# Editing a nanobody against ABC-three component system middle component 7

The starting design is a nanobody that sets its CDR2 and CDR3 loops against a mostly helical face of its target, ABC-three component system middle component 7 from Gammaproteobacteria. All structures and binding outcomes here are computed, and none is measured.

Target sequence: MPNKTIPLEESSLYKACQLLEVLESPIDLVELYQKNKKIFSDMSSYIDALDMLYILGKIDVKEGVVHFA

Starting nanobody: EVQLVESGGGLVEAGGSLRLSCVASGLTSSITSMAWFRQVPGQEREFVSHIHWRIGFRYYADSVKGRFTISRDNAKNAMYLQMNELKPDDTAVYYCAAKSRYGSSFERPSDYAFWGQGTQVTVSS

Computed backbone of the complex, before any changes:
Amino acid sequence: MPNKTIPLEESSLYKACQLLEVLESPIDLVELYQKNKKIFSDMSSYIDALDMLYILGKIDVKEGVVHFA
Amino acid sequence: EVQLVESGGGLVEAGGSLRLSCVASGLTSSITSMAWFRQVPGQEREFVSHIHWRIGFRYYADSVKGRFTISRDNAKNAMYLQMNELKPDDTAVYYCAAKSRYGSSFERPSDYAFWGQGTQVTVSS
């Protein structure tokens, strides 16, 4: 049964894919956010997108630095 | 479900330090983020600090930045709050909180589904 949170997660996944298309590695986590404020309106949505990319095995984050996995 | 148990509260003199612990149990793999909140009787819960479980992003309320440090130990399913340079204004019940979904803020209590019982911190002047 679908629930009310599915559309929000899908929106976050879409933004995660947009981020992956422009990602240059390695890059500081905060710098990456600042360069992509047109995709992300706030830090919370950005961190959610990073988490999705981490779970998918596309990135790793070490000491605040984003790397291709 | 997720159960959270805080410890480490107590009485300390102004300028002193305390370290709070929060141990998570149950369906802990569902946790995306954890946070500390605090509450003085008769007031709303106030955000203190947040840590993202996998990404490790840490965020602090302005009132504690530079004095408090949030950390985690994945092997123990534990979160910690190191509180230095304590002030009487830090006196409150401190709550551990956790959330398991996206699309929420760092700072709003309503975004956190799981809560501990609270531990009292009292800072004497």

Numbering is sequential along each chain and follows no antibody scheme.

In CDR2, binder H52 rests against target I47 and D51, while binder R54 forms a salt bridge with target D51 and lies along Y54 and I55. The binder's own I55 meets target L50, D51, Y54 and V61, and binder F57 covers target M43 and I47.

In CDR3, binder Y102 lies over target D48, D51 and M52 and hydrogen-bonds to D51. The backbones of binder G103 and S104 hydrogen-bond to target D48 and S44, respectively, and binder F106 leans on target M43 and S44.

Each variant edits the parent sequence, meaning the best nanobody so far.

## T32V and S33A

Together, T32V and S33A are predicted to stabilize the complex. In CDR1, binder T32 only grazes target D51, and S33, V32 and A33 make no steady target contact. Both edits remove a hydroxyl, but the contacts do not explain the gain. This variant becomes the parent sequence.

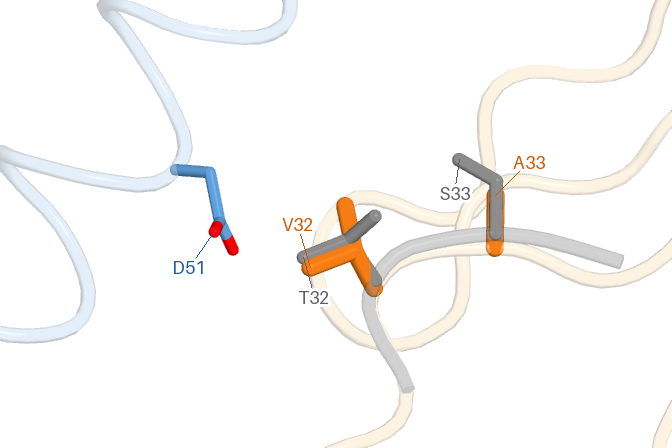
T32V and S33A are shown with target D51, with old side chains gray, new ones orange and target residues blue. These views use one predicted model apiece and draw its polar contacts as dashes; the text follows the consensus of the predictions, so the two can differ.

## F57N

F57N appears highly detrimental to predicted binding. The phenylalanine ring spans target M43 and I47, whereas the smaller, polar asparagine reaches only I47. Binder F106 also loses target M43, so uncovering this hydrophobic patch is the likely cost. The parent sequence keeps F57.

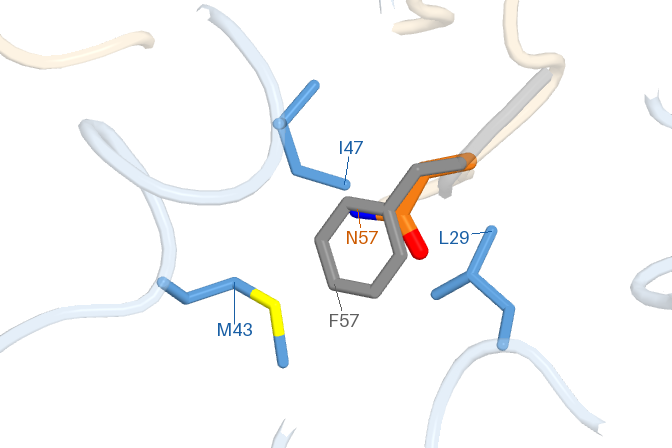
F57N is shown with target L29, M43 and I47.

## I55V and F57R

With I55V and F57R, modelled binding worsens sharply. In the parent sequence, binder I55 touches target I47, L50, D51 and V61, but the variant cannot be placed reliably. Valine shortens one hydrophobic side chain and arginine brings charge toward target M43 and I47, so either could be responsible. Neither is kept.

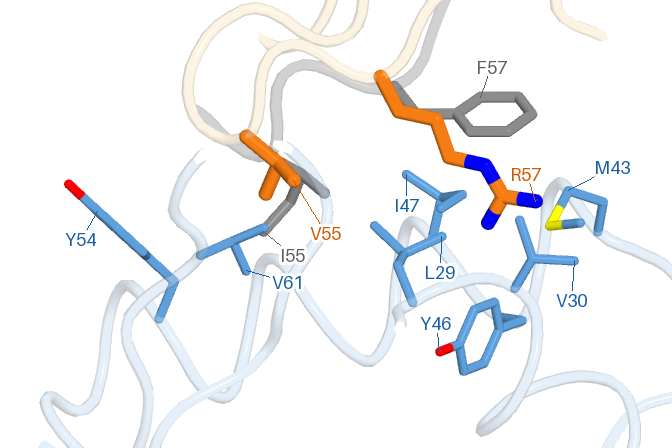
I55V and F57R are laid onto the parent pose beside target L29, V30, M43, Y46, I47, Y54 and V61.

## H52R, S100T and S110E

The computed outcome of H52R, S100T and S110E is a more stable complex. Binder R52 keeps histidine's contact with target I47 and trades the one with D51 for a salt bridge to D48. Binder positions 100 and 110 have no steady target contact before or after.

The gain comes even though binder I55 loses target V61 and binder F106 loses target M43. The new charge pair is a plausible cause, although no variant isolates H52R. All three edits are carried forward.

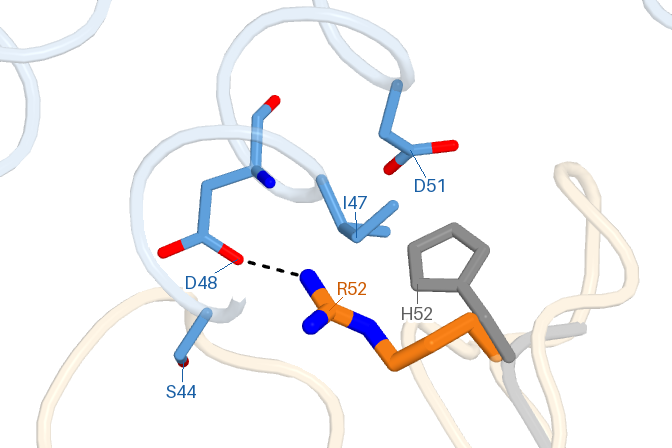
H52R is shown with target S44, I47, D48 and D51.

## R52F, R54K and G103H

R52F, R54K and G103H appear very damaging to predicted binding, and no dependable pose emerges. Phenylalanine cannot form the salt bridge to target D48, and lysine offers target D51 a different charged group. Histidine adds bulk where the binder backbone bonds to target D48. These effects cannot be separated, and the edits are dropped.

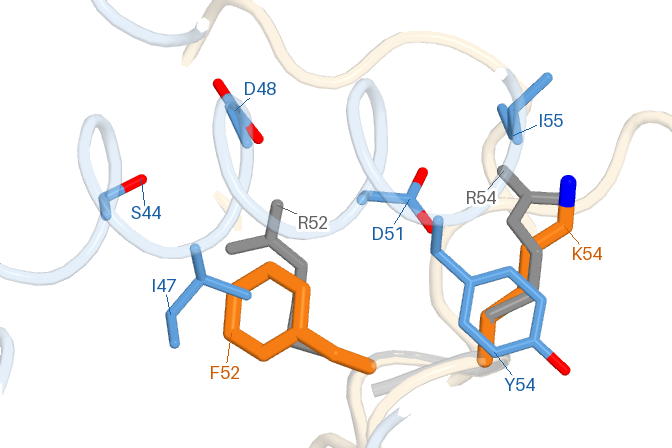
R52F and R54K are laid onto the parent pose beside target S44, I47, D48, D51, Y54 and I55.

## R52L

With R52L alone, expected binding falls steeply and the nanobody's placement becomes uncertain. Leucine could in principle meet target I47, but it has no charge to offer target D48. This suggests that hydrophobic contact is not enough here, and binder R52 stays.

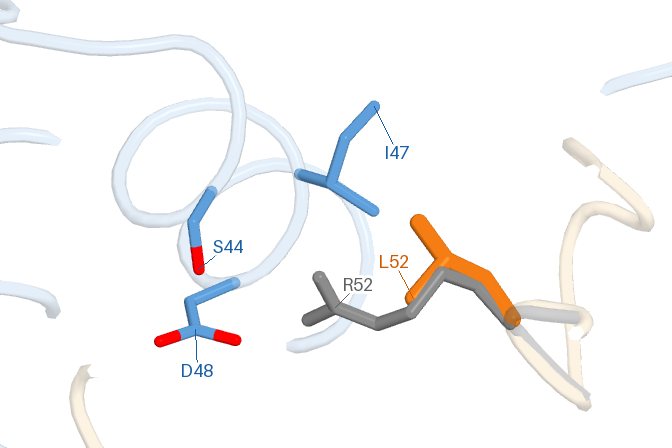
R52L is laid onto the parent pose beside target S44, I47 and D48.

## F57L and R101I

F57L and R101I greatly destabilize the modelled complex. Binder L57 keeps target I47 but loses M43, as asparagine does, which suggests that the ring's reach matters as well as its hydrophobicity. Binder position 101 has no steady target contact in either form, though losing its charge could also contribute. The parent sequence is unchanged.

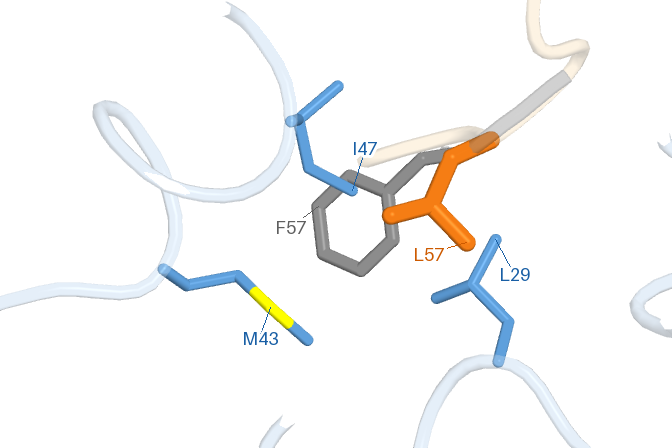
F57L is shown with target L29, M43 and I47.

## R54M and G103Y

R54M and G103Y appear strongly detrimental to computed binding, leaving no trustworthy pose. Methionine keeps a long side chain but cannot form a salt bridge with target D51. Tyrosine may crowd the spot where the binder's glycine backbone approaches target D48. Either could explain the loss, and neither is kept.

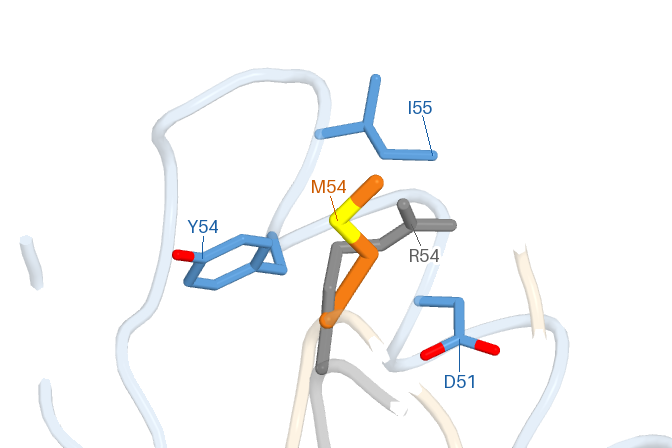
R54M is shown with target D51, Y54 and I55.

## R52I

For R52I, the prediction is much weaker binding, with no reliable placement. Isoleucine branches closer to the backbone than leucine, but it is equally unable to pair with target D48. The shared result points to arginine's charge and length, and binder R52 remains.

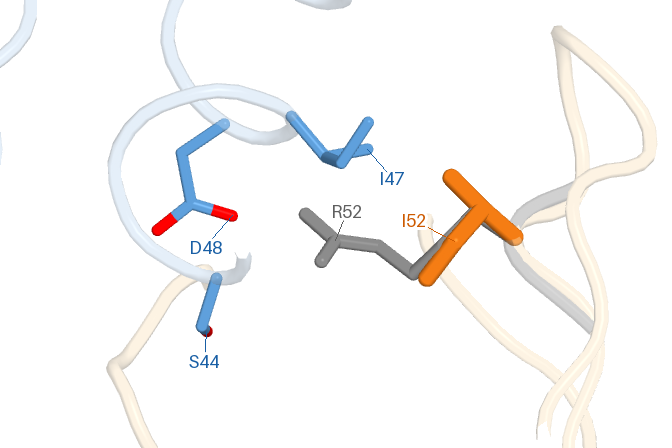
R52I is laid onto the parent pose beside target S44, I47 and D48.

## K99A

K99A stabilizes the predicted complex. Neither lysine nor alanine at this CDR3 position touches the target steadily, yet binder R52 and the backbone of binder S104 both gain hydrogen bonds to target S44. The effect seems indirect: trimming the lysine may let the loops settle better against the helix. K99A joins the parent sequence.

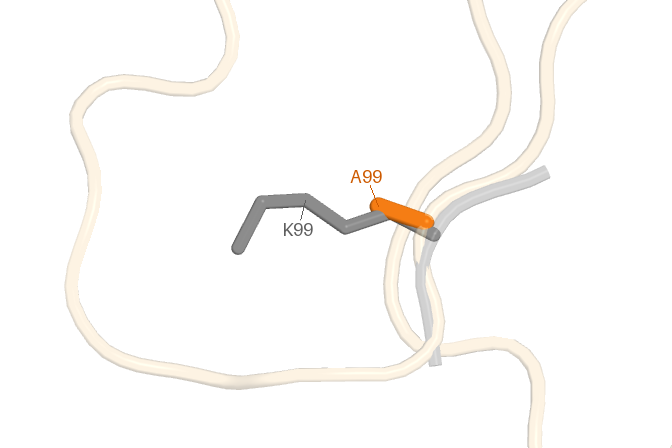
K99A is shown with no target residue close enough to draw.

## R52T and A113N

R52T and A113N appear very harmful to modelled binding, and the pose is uncertain. Binder R52 now engages target S44, I47 and D48, a span that short, neutral threonine probably cannot cover. Binder A113 has no steady target contact, making R52T the likelier cause, though not an isolated one. Both edits are discarded.

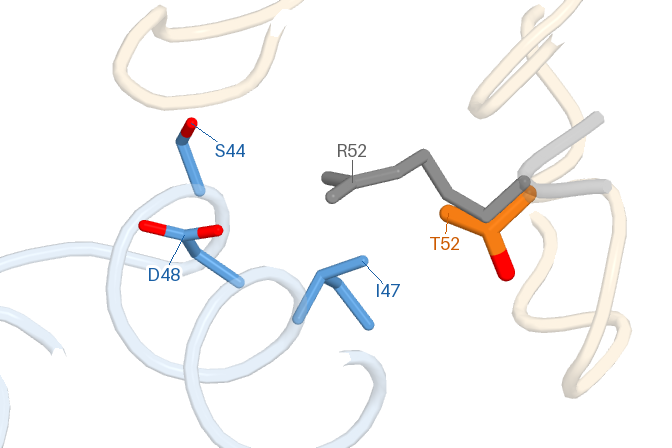
R52T is shown with target S44, I47 and D48.

## Y102F and G103S

With Y102F and G103S, predicted binding worsens. Binder F102 still covers target D48, D51 and M52, but lacks the hydroxyl that bonds to D51. The backbone hydrogen bond from binder position 103 moves from target D48 to S44, and binder R52 loses its own bond to that serine. This altered polar network may account for the decline, and the parent sequence stands.

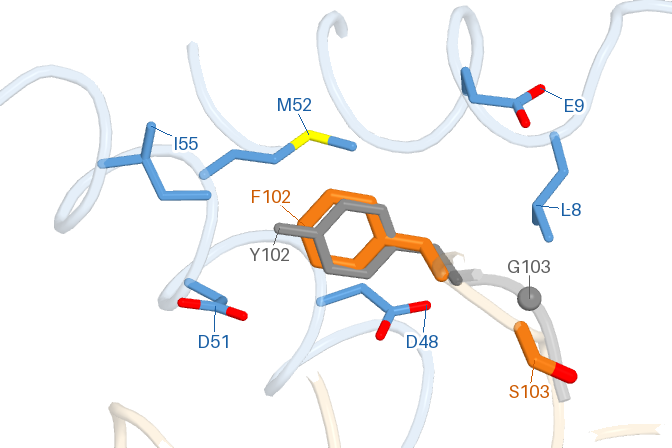
Y102F and G103S are shown with target L8, E9, D48, D51, M52 and I55.

## R52N, Y102R and F106A

R52N, Y102R and F106A are expected to destabilize the complex severely, and the variant has no credible pose. Asparagine gives up the salt bridge to target D48, while arginine replaces the ring over target D48, D51 and M52. Binder F106 only brushes target S44 and D48 in the parent sequence. A positive charge at binder position 102 does not rescue this combination, which is set aside.

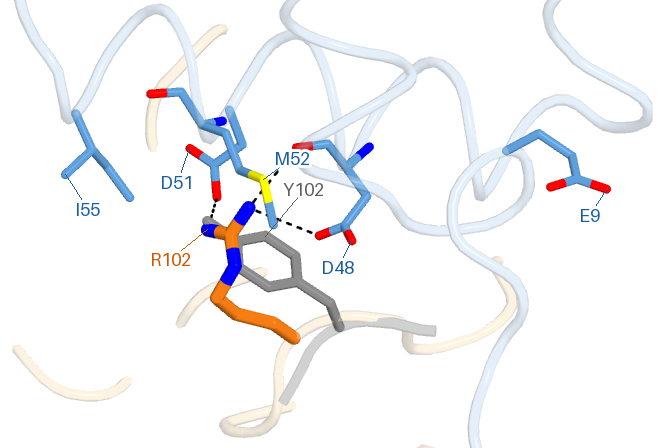
Y102R is shown with target E9, D48, D51, M52 and I55.

## Y102E

Y102E appears detrimental to computed binding. Glutamate still touches target D48, but loses tyrosine's contact with M52 and its hydrogen bond to D51. It also puts negative charge near both target aspartates, where repulsion is likely. Binder R52 loses its bond to target S44 as well, and the parent sequence keeps Y102.

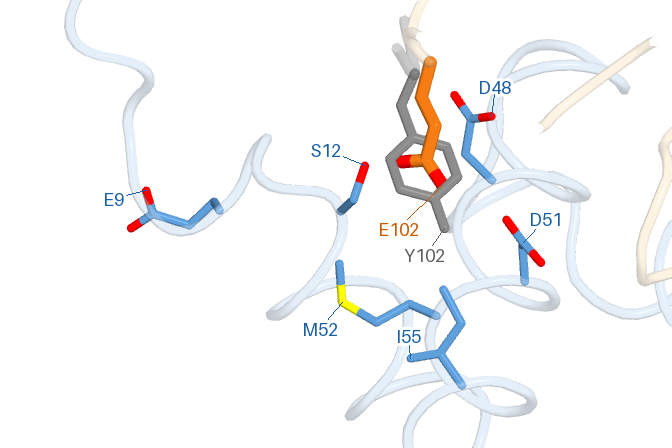
Y102E is shown with target E9, S12, D48, D51, M52 and I55.

## Y102N, S104H and S105K

With Y102N, S104H and S105K, predicted binding holds about level. Binder N102 still touches target D48 and hydrogen-bonds to D51, but no longer reaches M52. Binder H104 keeps the backbone bond to target S44, while binder R52 loses its bond there.

Where binder S105 only skims target S44, K105 forms a salt bridge with target D42. Gains and losses may cancel, and the parent sequence stays as it is.

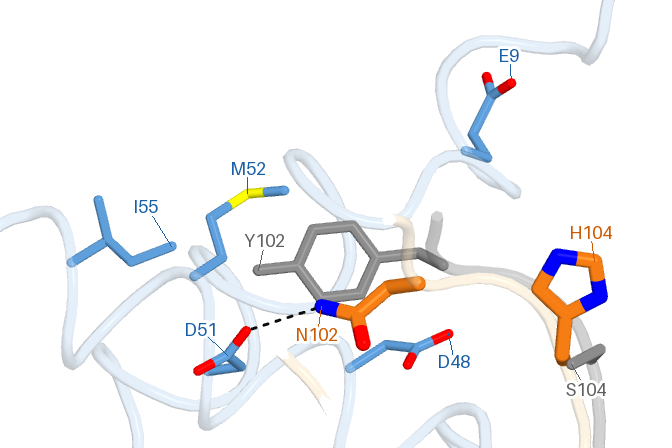
Y102N and S104H are shown with target E9, D48, D51, M52 and I55.

## R52L, I55Y and F57M

The modelled outcome of R52L, I55Y and F57M is a far less stable complex with no dependable pose. Tyrosine may be too bulky beside target I47, L50, D51 and V61, and methionine replaces the ring over target M43 and I47. Because R52L is so costly alone, this variant says little about the other edits. None is carried forward.

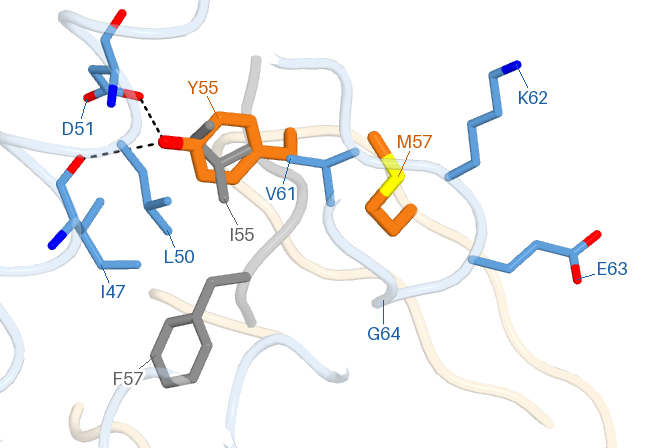
I55Y and F57M are shown with target I47, L50, D51, V61, K62, E63 and G64.

## V32R and Y102F

V32R and Y102F appear highly detrimental to predicted binding. Binder V32 grazes target D51 in the parent sequence, and R32 only brushes target D51 and I55, forming no salt bridge. Binder F102 keeps the ring contacts and adds target I55, but again loses the hydrogen bond to D51. That loss and arginine's bulk may both contribute, and neither edit is kept.

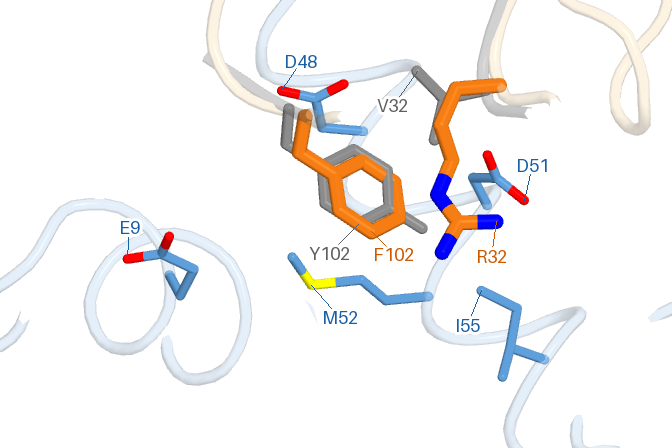
Y102F and V32R are shown with target E9, D48, D51, M52 and I55.

## The final design and what the target wants

The best design carries T32V, S33A, H52R, K99A, S100T and S110E. It is predicted to bind far better than the starting nanobody, and its interface is modelled with confidence.

Final sequence: EVQLVESGGGLVEAGGSLRLSCVASGLTSSIVAMAWFRQVPGQEREFVSHIRWRIGFRYYADSVKGRFTISRDNAKNAMYLQMNELKPDDTAVYYCAAATRYGSSFERPEDYAFWGQGTQVTVSS

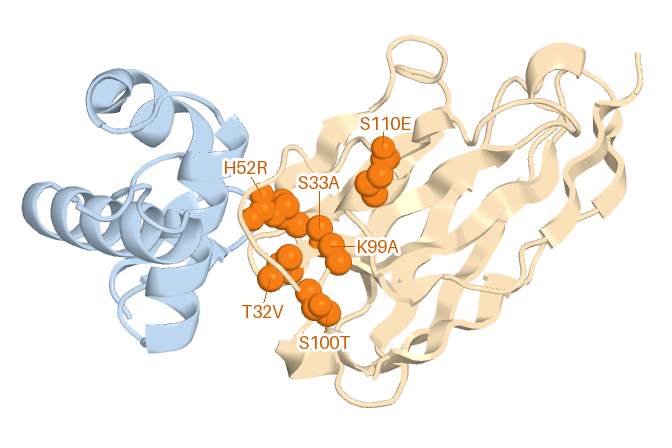
The final complex is shown with the target pale blue, the binder pale orange and side chains that differ from the start as orange spheres.

The predictions favor a binder that meets target D48 and D51 with positive charge and hydrogen bonds while covering the hydrophobic surface beside them. In CDR2, that means arginine at binder position 52 for target S44, I47 and D48, and phenylalanine at binder position 57 for target M43 and I47. Binder R54 pairs with target D51, and binder I55 supplies hydrophobic contact with target I47, L50 and V61, although neither is edited alone.

In CDR3, the predictions favor a side chain at binder position 102 that hydrogen-bonds to target D51: tyrosine does so, and asparagine is tolerated alongside S104H and S105K. Binder positions 103 and 104 contribute through their backbones, with glycine the best-supported choice at 103. Alanine is preferred to lysine at binder position 99, despite making no steady contact.

On the binder, the predictions argue against uncharged replacements for R52, smaller side chains at 57 that leave target M43 uncovered, and negative charge at 102 beside the target's aspartates.